Side-chain swaps in a minibinder against an ABM domain-containing protein

Target sequence: MVVVVSNRIPVAKGSEEEFERRWKNRKWTIASHPGFIRTEVLKPVKADHHIVVTHWQTMKNFEDWTNSDAFMQSHANSPPREAYSGPSKLEIHEIIAER

Starting binder, 79 residues: SGTPAEYNAMEERFLKLPDAELDRIIVKHKAEDARLEALLAEAVAAGGPDTPRSKDLRRQIEHVSMVLVLARIAKYPPQ

In silico complex, binder last:
Amino acid sequence: MVVVVSNRIPVAKGSEEEFERRWKNRKWTIASHPGFIRTEVLKPVKADHHIVVTHWQTMKNFEDWTNSDAFMQSHANSPPREAYSGPSKLEIHEIIAER
Amino acid sequence: SGTPAEYNAMEERFLKLPDAELDRIIVKHKAEDARLEALLAEAVAAGGPDTPRSKDLRRQIEHVSMVLVLARIAKYPPQ
Repeated sequence: MVVVVSNRIPVAKGSEEEFERRWKNRKWTIASHPGFIRTEVLKPVKADHHIVVTHWQTMKNFEDWTNSDAFMQSHANSPPREAYSGPSKLEIHEIIAER
Repeated sequence: SGTPAEYNAMEERFLKLPDAELDRIIVKHKAEDARLEALLAEAVAAGGPDTPRSKDLRRQIEHVSMVLVLARIAKYPPQ
């Protein structure tokens, strides 16, 4: 069953442009992982946070990605804490309807 | 397997842990996953995938897998 993984990222005031630039230029090793469907990085229009959304064919595909060396390498360098106003929040959903 | 509320609470706790504690959780649950997978293979060979034992082992594996996901993301947050 397709799962949607959302990471809600509270970007600090004044750090938005740098965050967006970093994600636009990111190397996407995730795109070659088994079961990857797509990702979107969402900028708030009326919201308090950015969202990194990833779609997977199955929950197991996502779990395998998080346990891979490629996952560790793609997340090895964290920005300074001052770039964020708090911790990120992970949400995982199953799609029950789509068109 | 846990509820969404239990996994949300686990995420909050893991985000406060030092890397050494997250590493210990990861090592422990990778070993438990390997043990449970071996037990599941034996149970399926003995009675098939739909016995109460096979279903219970799958539920335990799903829980262990989610713990690993949460620990890895706490250690390597997507930012």

The site on the target combines a helical face, including F62, E63, N67, F71, M72 and H75, with strand residues K89, L90 and I92. From the binder's first helix, E11 lies against K89 and hydrogen-bonds to the L90 backbone. Its third helix sets S65, M66, V69, R72, I73 and Y76 along the site, followed by a short tail. All structures and binding effects here are computed, not measured.

Round 1. L15K+Y76N in the binder leaves predicted binding about as is. In the first helix, K15 rests on target P87 and hydrogen-bonds to the S88 backbone, where leucine only grazed both. N76 keeps the tyrosine's contacts with target F71 and H75 but loses M72. Gains and losses may cancel, and the starting design stays.

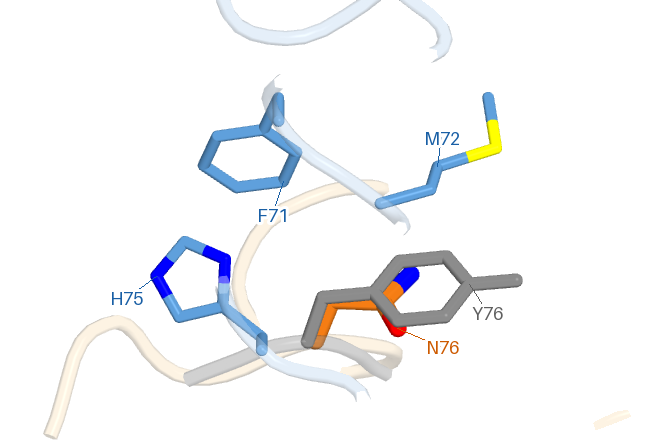
Y76N beside target F71, M72 and H75, with the old side chain gray, the new one orange and target residues blue. Dashes in these pictures mark polar contacts in a single prediction; the text counts only contacts that most of the models share.

Round 2. As a result of N8D+V69F, predicted affinity falls sharply, and no reliable binding pose emerges. Binder N8 only brushed target K89, while V69 sat against F62 and E63. A phenyl ring may be too large there, but the two swaps cannot be separated.

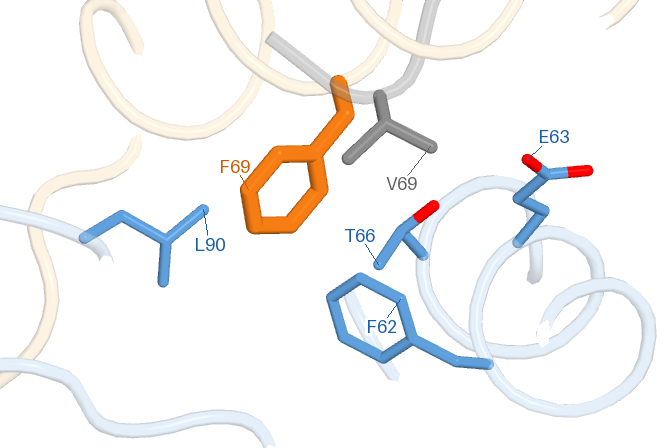
V69F with target F62, E63, T66 and L90.

Round 3. After E11I, the modelled binder holds the target far more loosely than the best design so far, with no dependable pose. Isoleucine cannot make the glutamate's hydrogen bond to the target's L90 backbone, which suggests that this strand needs a polar partner.

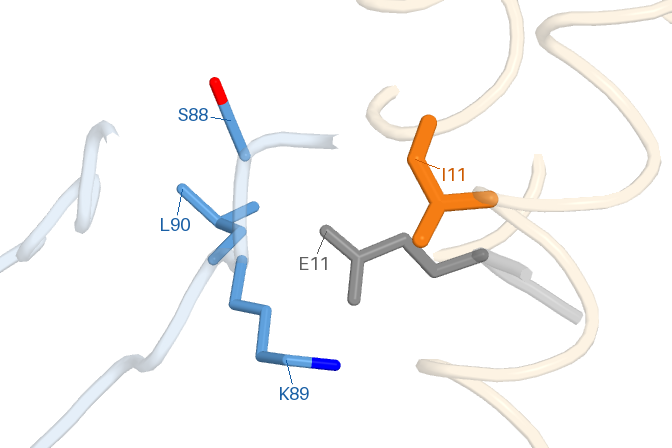
E11I with target S88, K89 and L90.

Round 4. E11V+Y76S greatly destabilizes the predicted complex, leaving its arrangement uncertain. Valine also lacks a side-chain acceptor for target L90, and serine removes the ring that covered target F71, M72 and H75. Given round 3, the change at 11 could be enough.

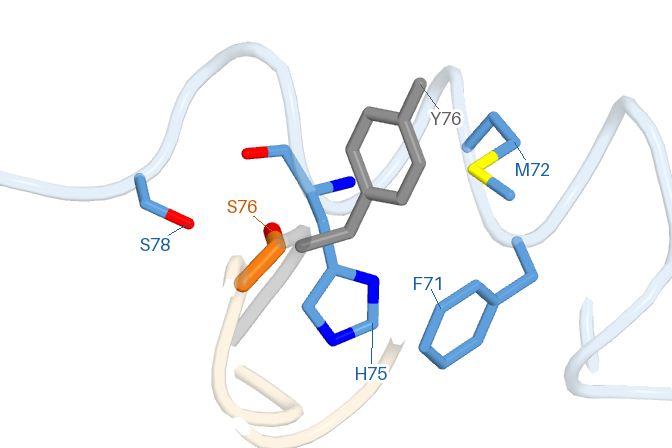
Y76S with target F71, M72, H75 and S78.

Round 5. E11A+L68F weakens predicted binding severely, and the binder finds no settled position. Its L68 had no consistent target contact, whereas alanine at 11 gives up both reach and polarity beside target K89 and L90. That is the likelier cause, though it is not isolated.

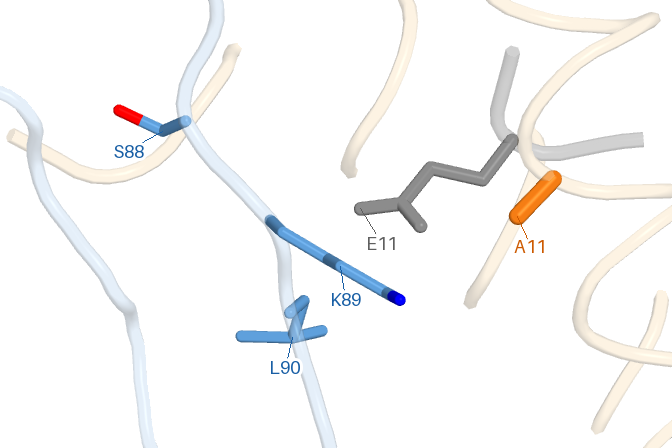
E11A with target S88, K89 and L90.

Round 6. With E11W+R72F, computed affinity drops steeply and no trustworthy pose remains. Aromatic rings replace two hydrogen-bonding side chains, one that met the target's L90 backbone and one that met its N67. Either loss could matter.

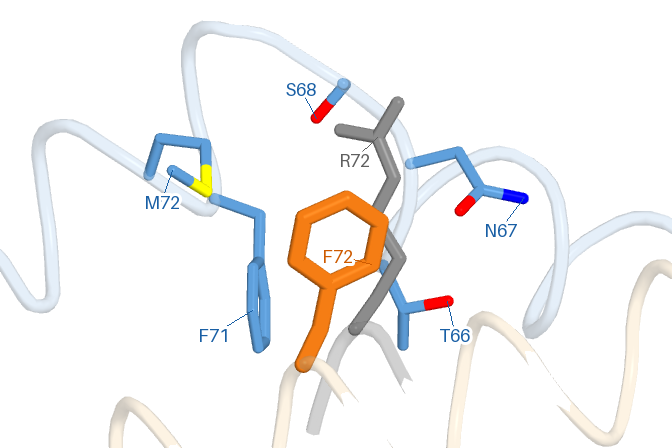
R72F with target T66, N67, S68, F71 and M72.

Round 7. After D23R, the binder is expected to hold on about as tightly as the best design so far. Neither residue at this second-helix position engages the target consistently. Binder Q79 picks up hydrogen bonds in the tail, to no evident benefit, and the swap is not kept.

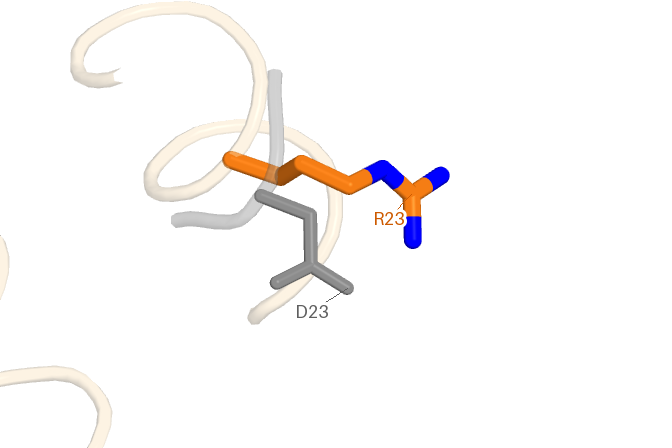
D23R, with no target residue near enough to draw.

Round 8. R72E destabilizes the modelled complex. Glutamate touches target T66 and N67 but loses the arginine's hydrogen bond to N67, and it adds negative charge to a face that already carries target E63. New contacts from binder P78 to target I9 and Y84 evidently do not compensate.

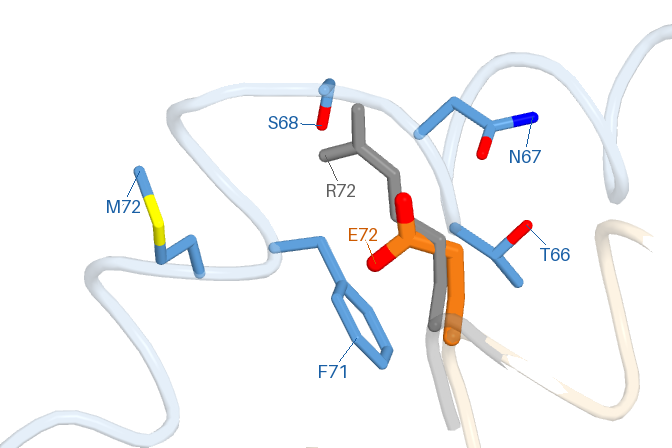
R72E with target T66, N67, S68, F71 and M72.

Round 9. R72N leaves predicted binding essentially unchanged. Asparagine preserves the hydrogen bond to target N67 and adds one to the T66 backbone. Together with round 8, this suggests that hydrogen bonding matters more here than positive charge. Arginine stays.

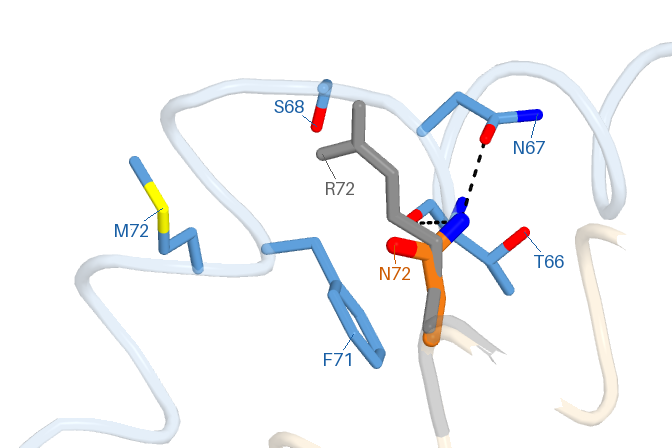
R72N with target T66, N67, S68, F71 and M72.

Round 10. Under Y76L+P78Q, computed affinity holds. L76 retains target F71 and H75 but not M72, and Q78 trades the proline's contacts with target N7 and H75 for a glancing one with R81. The binder shifts, losing E11's hydrogen bond to target L90 while its D33 forms a salt bridge with target K60. The new pose may offset the losses, and neither swap is kept.

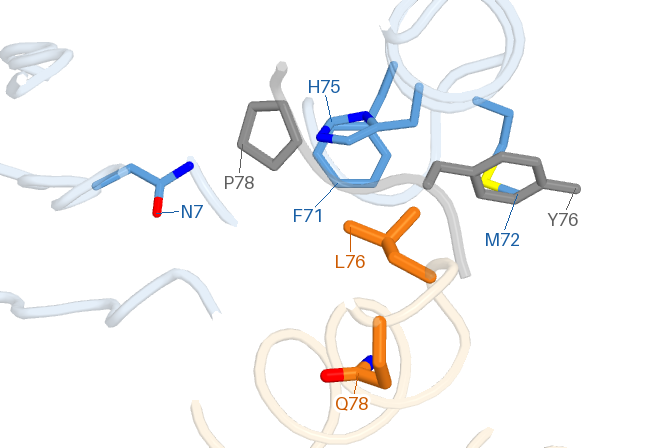
Y76L+P78Q with target N7, F71, M72 and H75.

Round 11. After D56S+I73F, the modelled binder grips the target more tightly, and this becomes the best design so far. Position 56 has no consistent target contact before or after. At 73, isoleucine reached only target L90, whereas phenylalanine also meets F62 and F71. Filling this hydrophobic patch is the plausible explanation, though D56S may contribute. Binder R72 also gains a hydrogen bond to target T66.

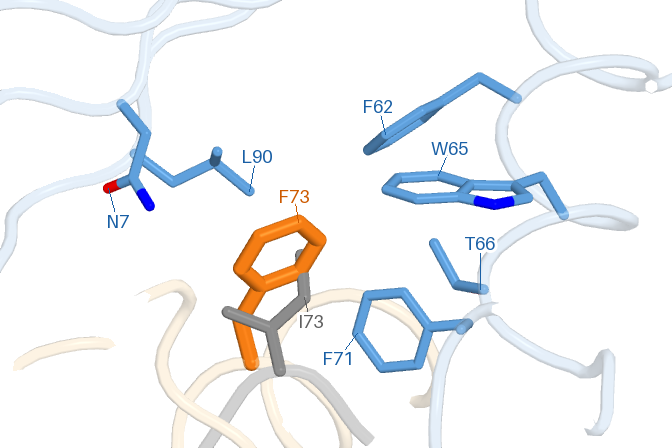
I73F with target N7, F62, W65, T66, F71 and L90.

Round 12. V69N+P78T strongly destabilizes the predicted complex, and no pose is convincing. Asparagine puts a polar amide where valine lay against target F62 and E63, which may be costly beside an aromatic ring. Binder P78 only skimmed target N7 and I9, but replacing it could also loosen the tail.

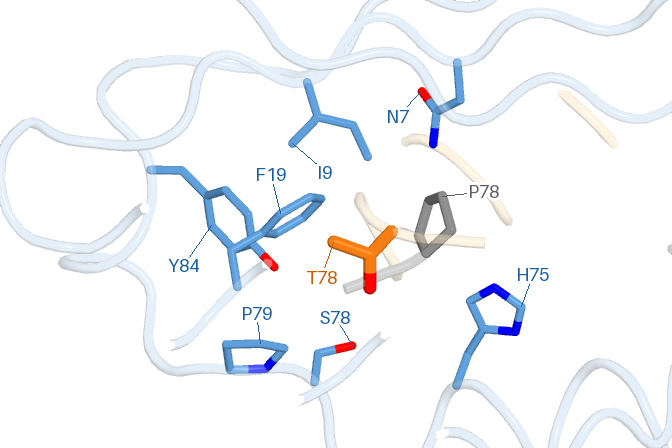
P78T with target N7, I9, F19, H75, S78, P79 and Y84.

Round 13. E11L+P77G weakens predicted binding. L11 only grazes target S88, K89 and L90, and G77 in the tail stays marginal near target H75, as proline was. Binder N8 takes over the hydrogen bond to the L90 backbone, perhaps explaining why a pose survives, but the third helix loses contacts with target M59, E63 and T66.

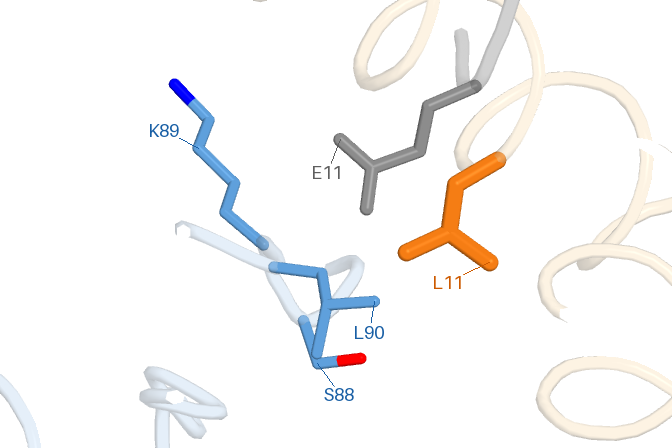
E11L with target S88, K89 and L90.

Round 14. As a result of E11Y+V69Y, expected affinity decreases drastically, with no reliable pose. The glutamate that bonded to target L90 is gone, and a bulky ring replaces the valine against target F62 and E63. Both resemble earlier unfavorable changes, so neither can be singled out.

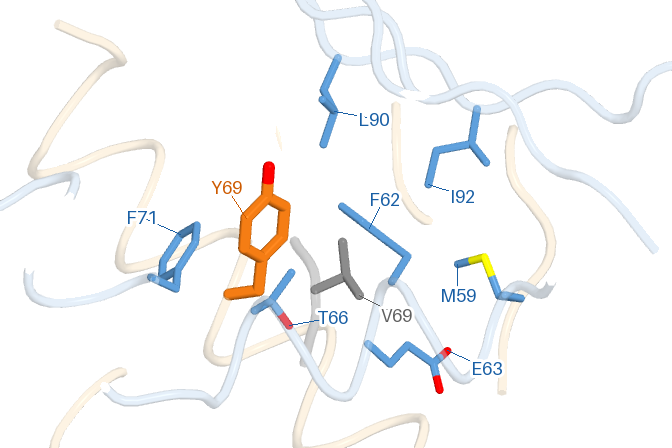
V69Y with target M59, F62, E63, T66, F71, L90 and I92.

Round 15. After L15N+P77F, the binder is predicted to hold on more tightly, and both swaps are carried forward. N15 touches target P87 more lightly than leucine did, and binder R72 loses its hydrogen bond to target T66. F77, however, rests on target F71, where proline merely brushed H75. The added aromatic contact is the likelier source of the gain, though the pair is only tested together.

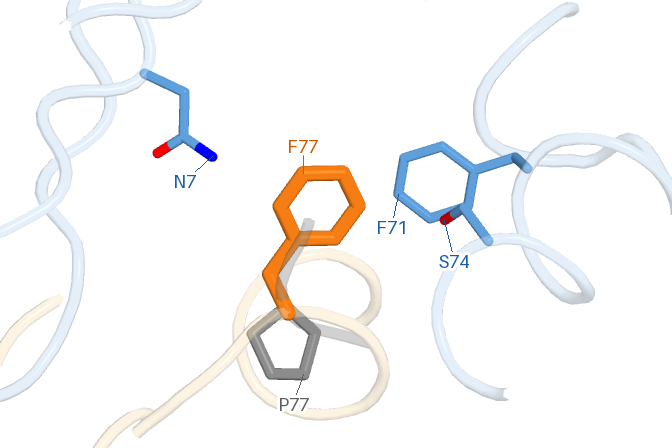
P77F with target N7, F71 and S74.

Round 16. R72I destabilizes the computed complex. Isoleucine lies against target N67 and F71 but cannot hydrogen-bond to N67. As with glutamate, losing that bond accompanies a poorer result, and nonpolar contact does not appear to replace it.

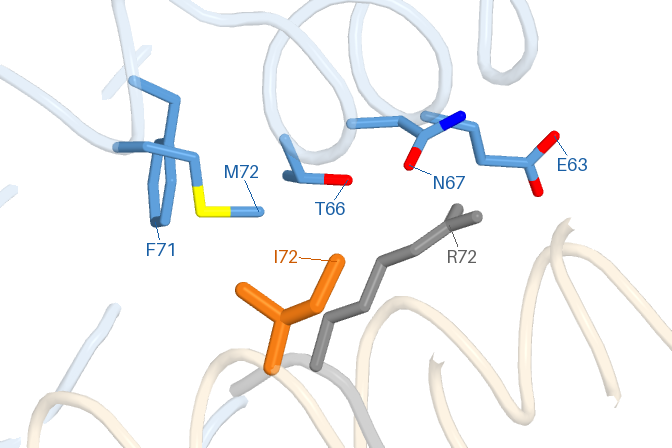
R72I with target E63, T66, N67, F71 and M72.

Round 17. K30Y+Y76Q weakens modelled binding. In the second helix, Y30 loses the lysine's faint contact with target N67. Q76 keeps target F71 and H75, including a backbone hydrogen bond to H75, but gives up M72. Asparagine and leucine lost M72 too, in designs that held level, so these contacts do not fully explain the decline.

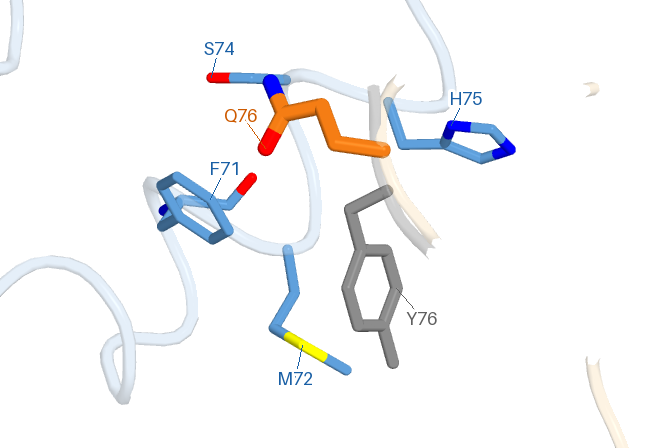
Y76Q with target F71, M72, S74 and H75.

Round 18. As a result of F73L, predicted affinity falls steeply. Leucine still touches target F71 and L90 but no longer reaches F62. This lone swap supports the reading of round 11: the patch seems to need a ring that spans all three, more than hydrophobicity alone.

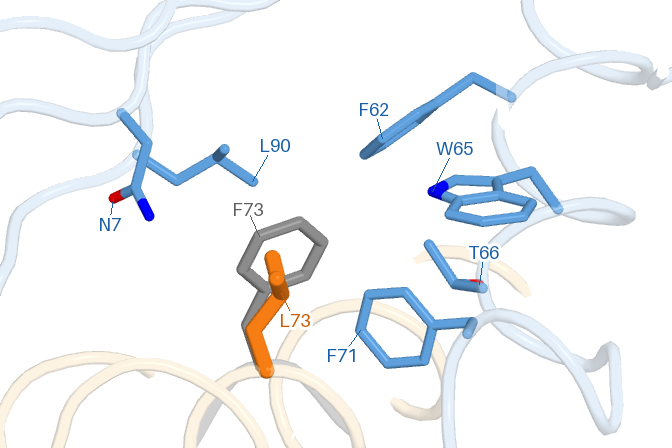
F73L with target N7, F62, W65, T66, F71 and L90.

Round 19. After S65R, the binder is expected to hold the target more tightly than the best design so far, and the swap is kept. Serine simply lay against target E63. Arginine keeps that contact and adds a salt bridge, so charge pairing probably accounts for the gain.

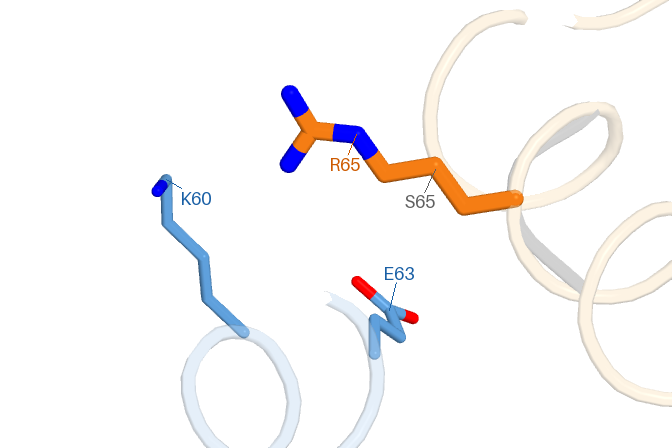
S65R with target K60 and E63.

The best design overall carries L15N+D56S+S65R+I73F+P77F. Its predicted binding is far stronger than that of the start, and its interface is modelled with confidence.

Final binder: SGTPAEYNAMEERFNKLPDAELDRIIVKHKAEDARLEALLAEAVAAGGPDTPRSKSLRRQIEHVRMVLVLARFAKYFPQ

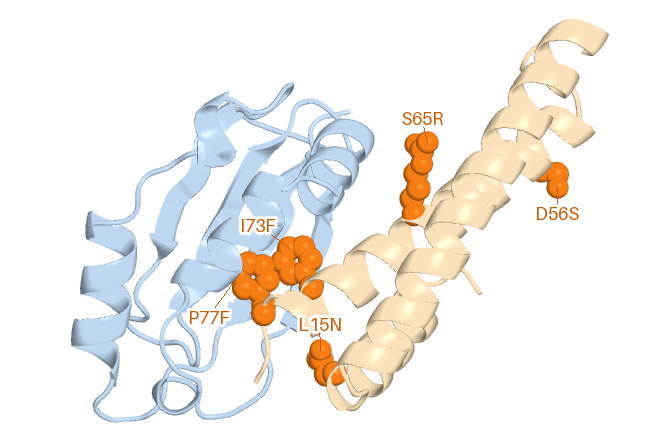
The whole final complex, with the target pale blue, the binder pale orange and side chains that differ from the start as orange spheres.

For this target, the predictions favor a hydrophobic center with polar partners around it. At the center, binder position 73 needs phenylalanine's reach across target F62, F71 and L90, where leucine falls well short. Binder M66 covers target I92, and V69 lies against F62 and E63. Compact valine is the safer choice at 69, since aromatic and polar replacements all fared badly, albeit alongside other swaps. Binder Y76 and F77 add rings against target F71, with 76 appearing more tolerant of change and the benefit of F77 not separated from L15N.

Around that center, the predictions favor glutamate at binder 11 for the target's L90 backbone and K89, arginine at 65 to pair with target E63, and arginine or asparagine at 72 to hydrogen-bond with target N67. They argue against nonpolar or aromatic residues at 11, glutamate or isoleucine at 72, and giving up the ring at 73.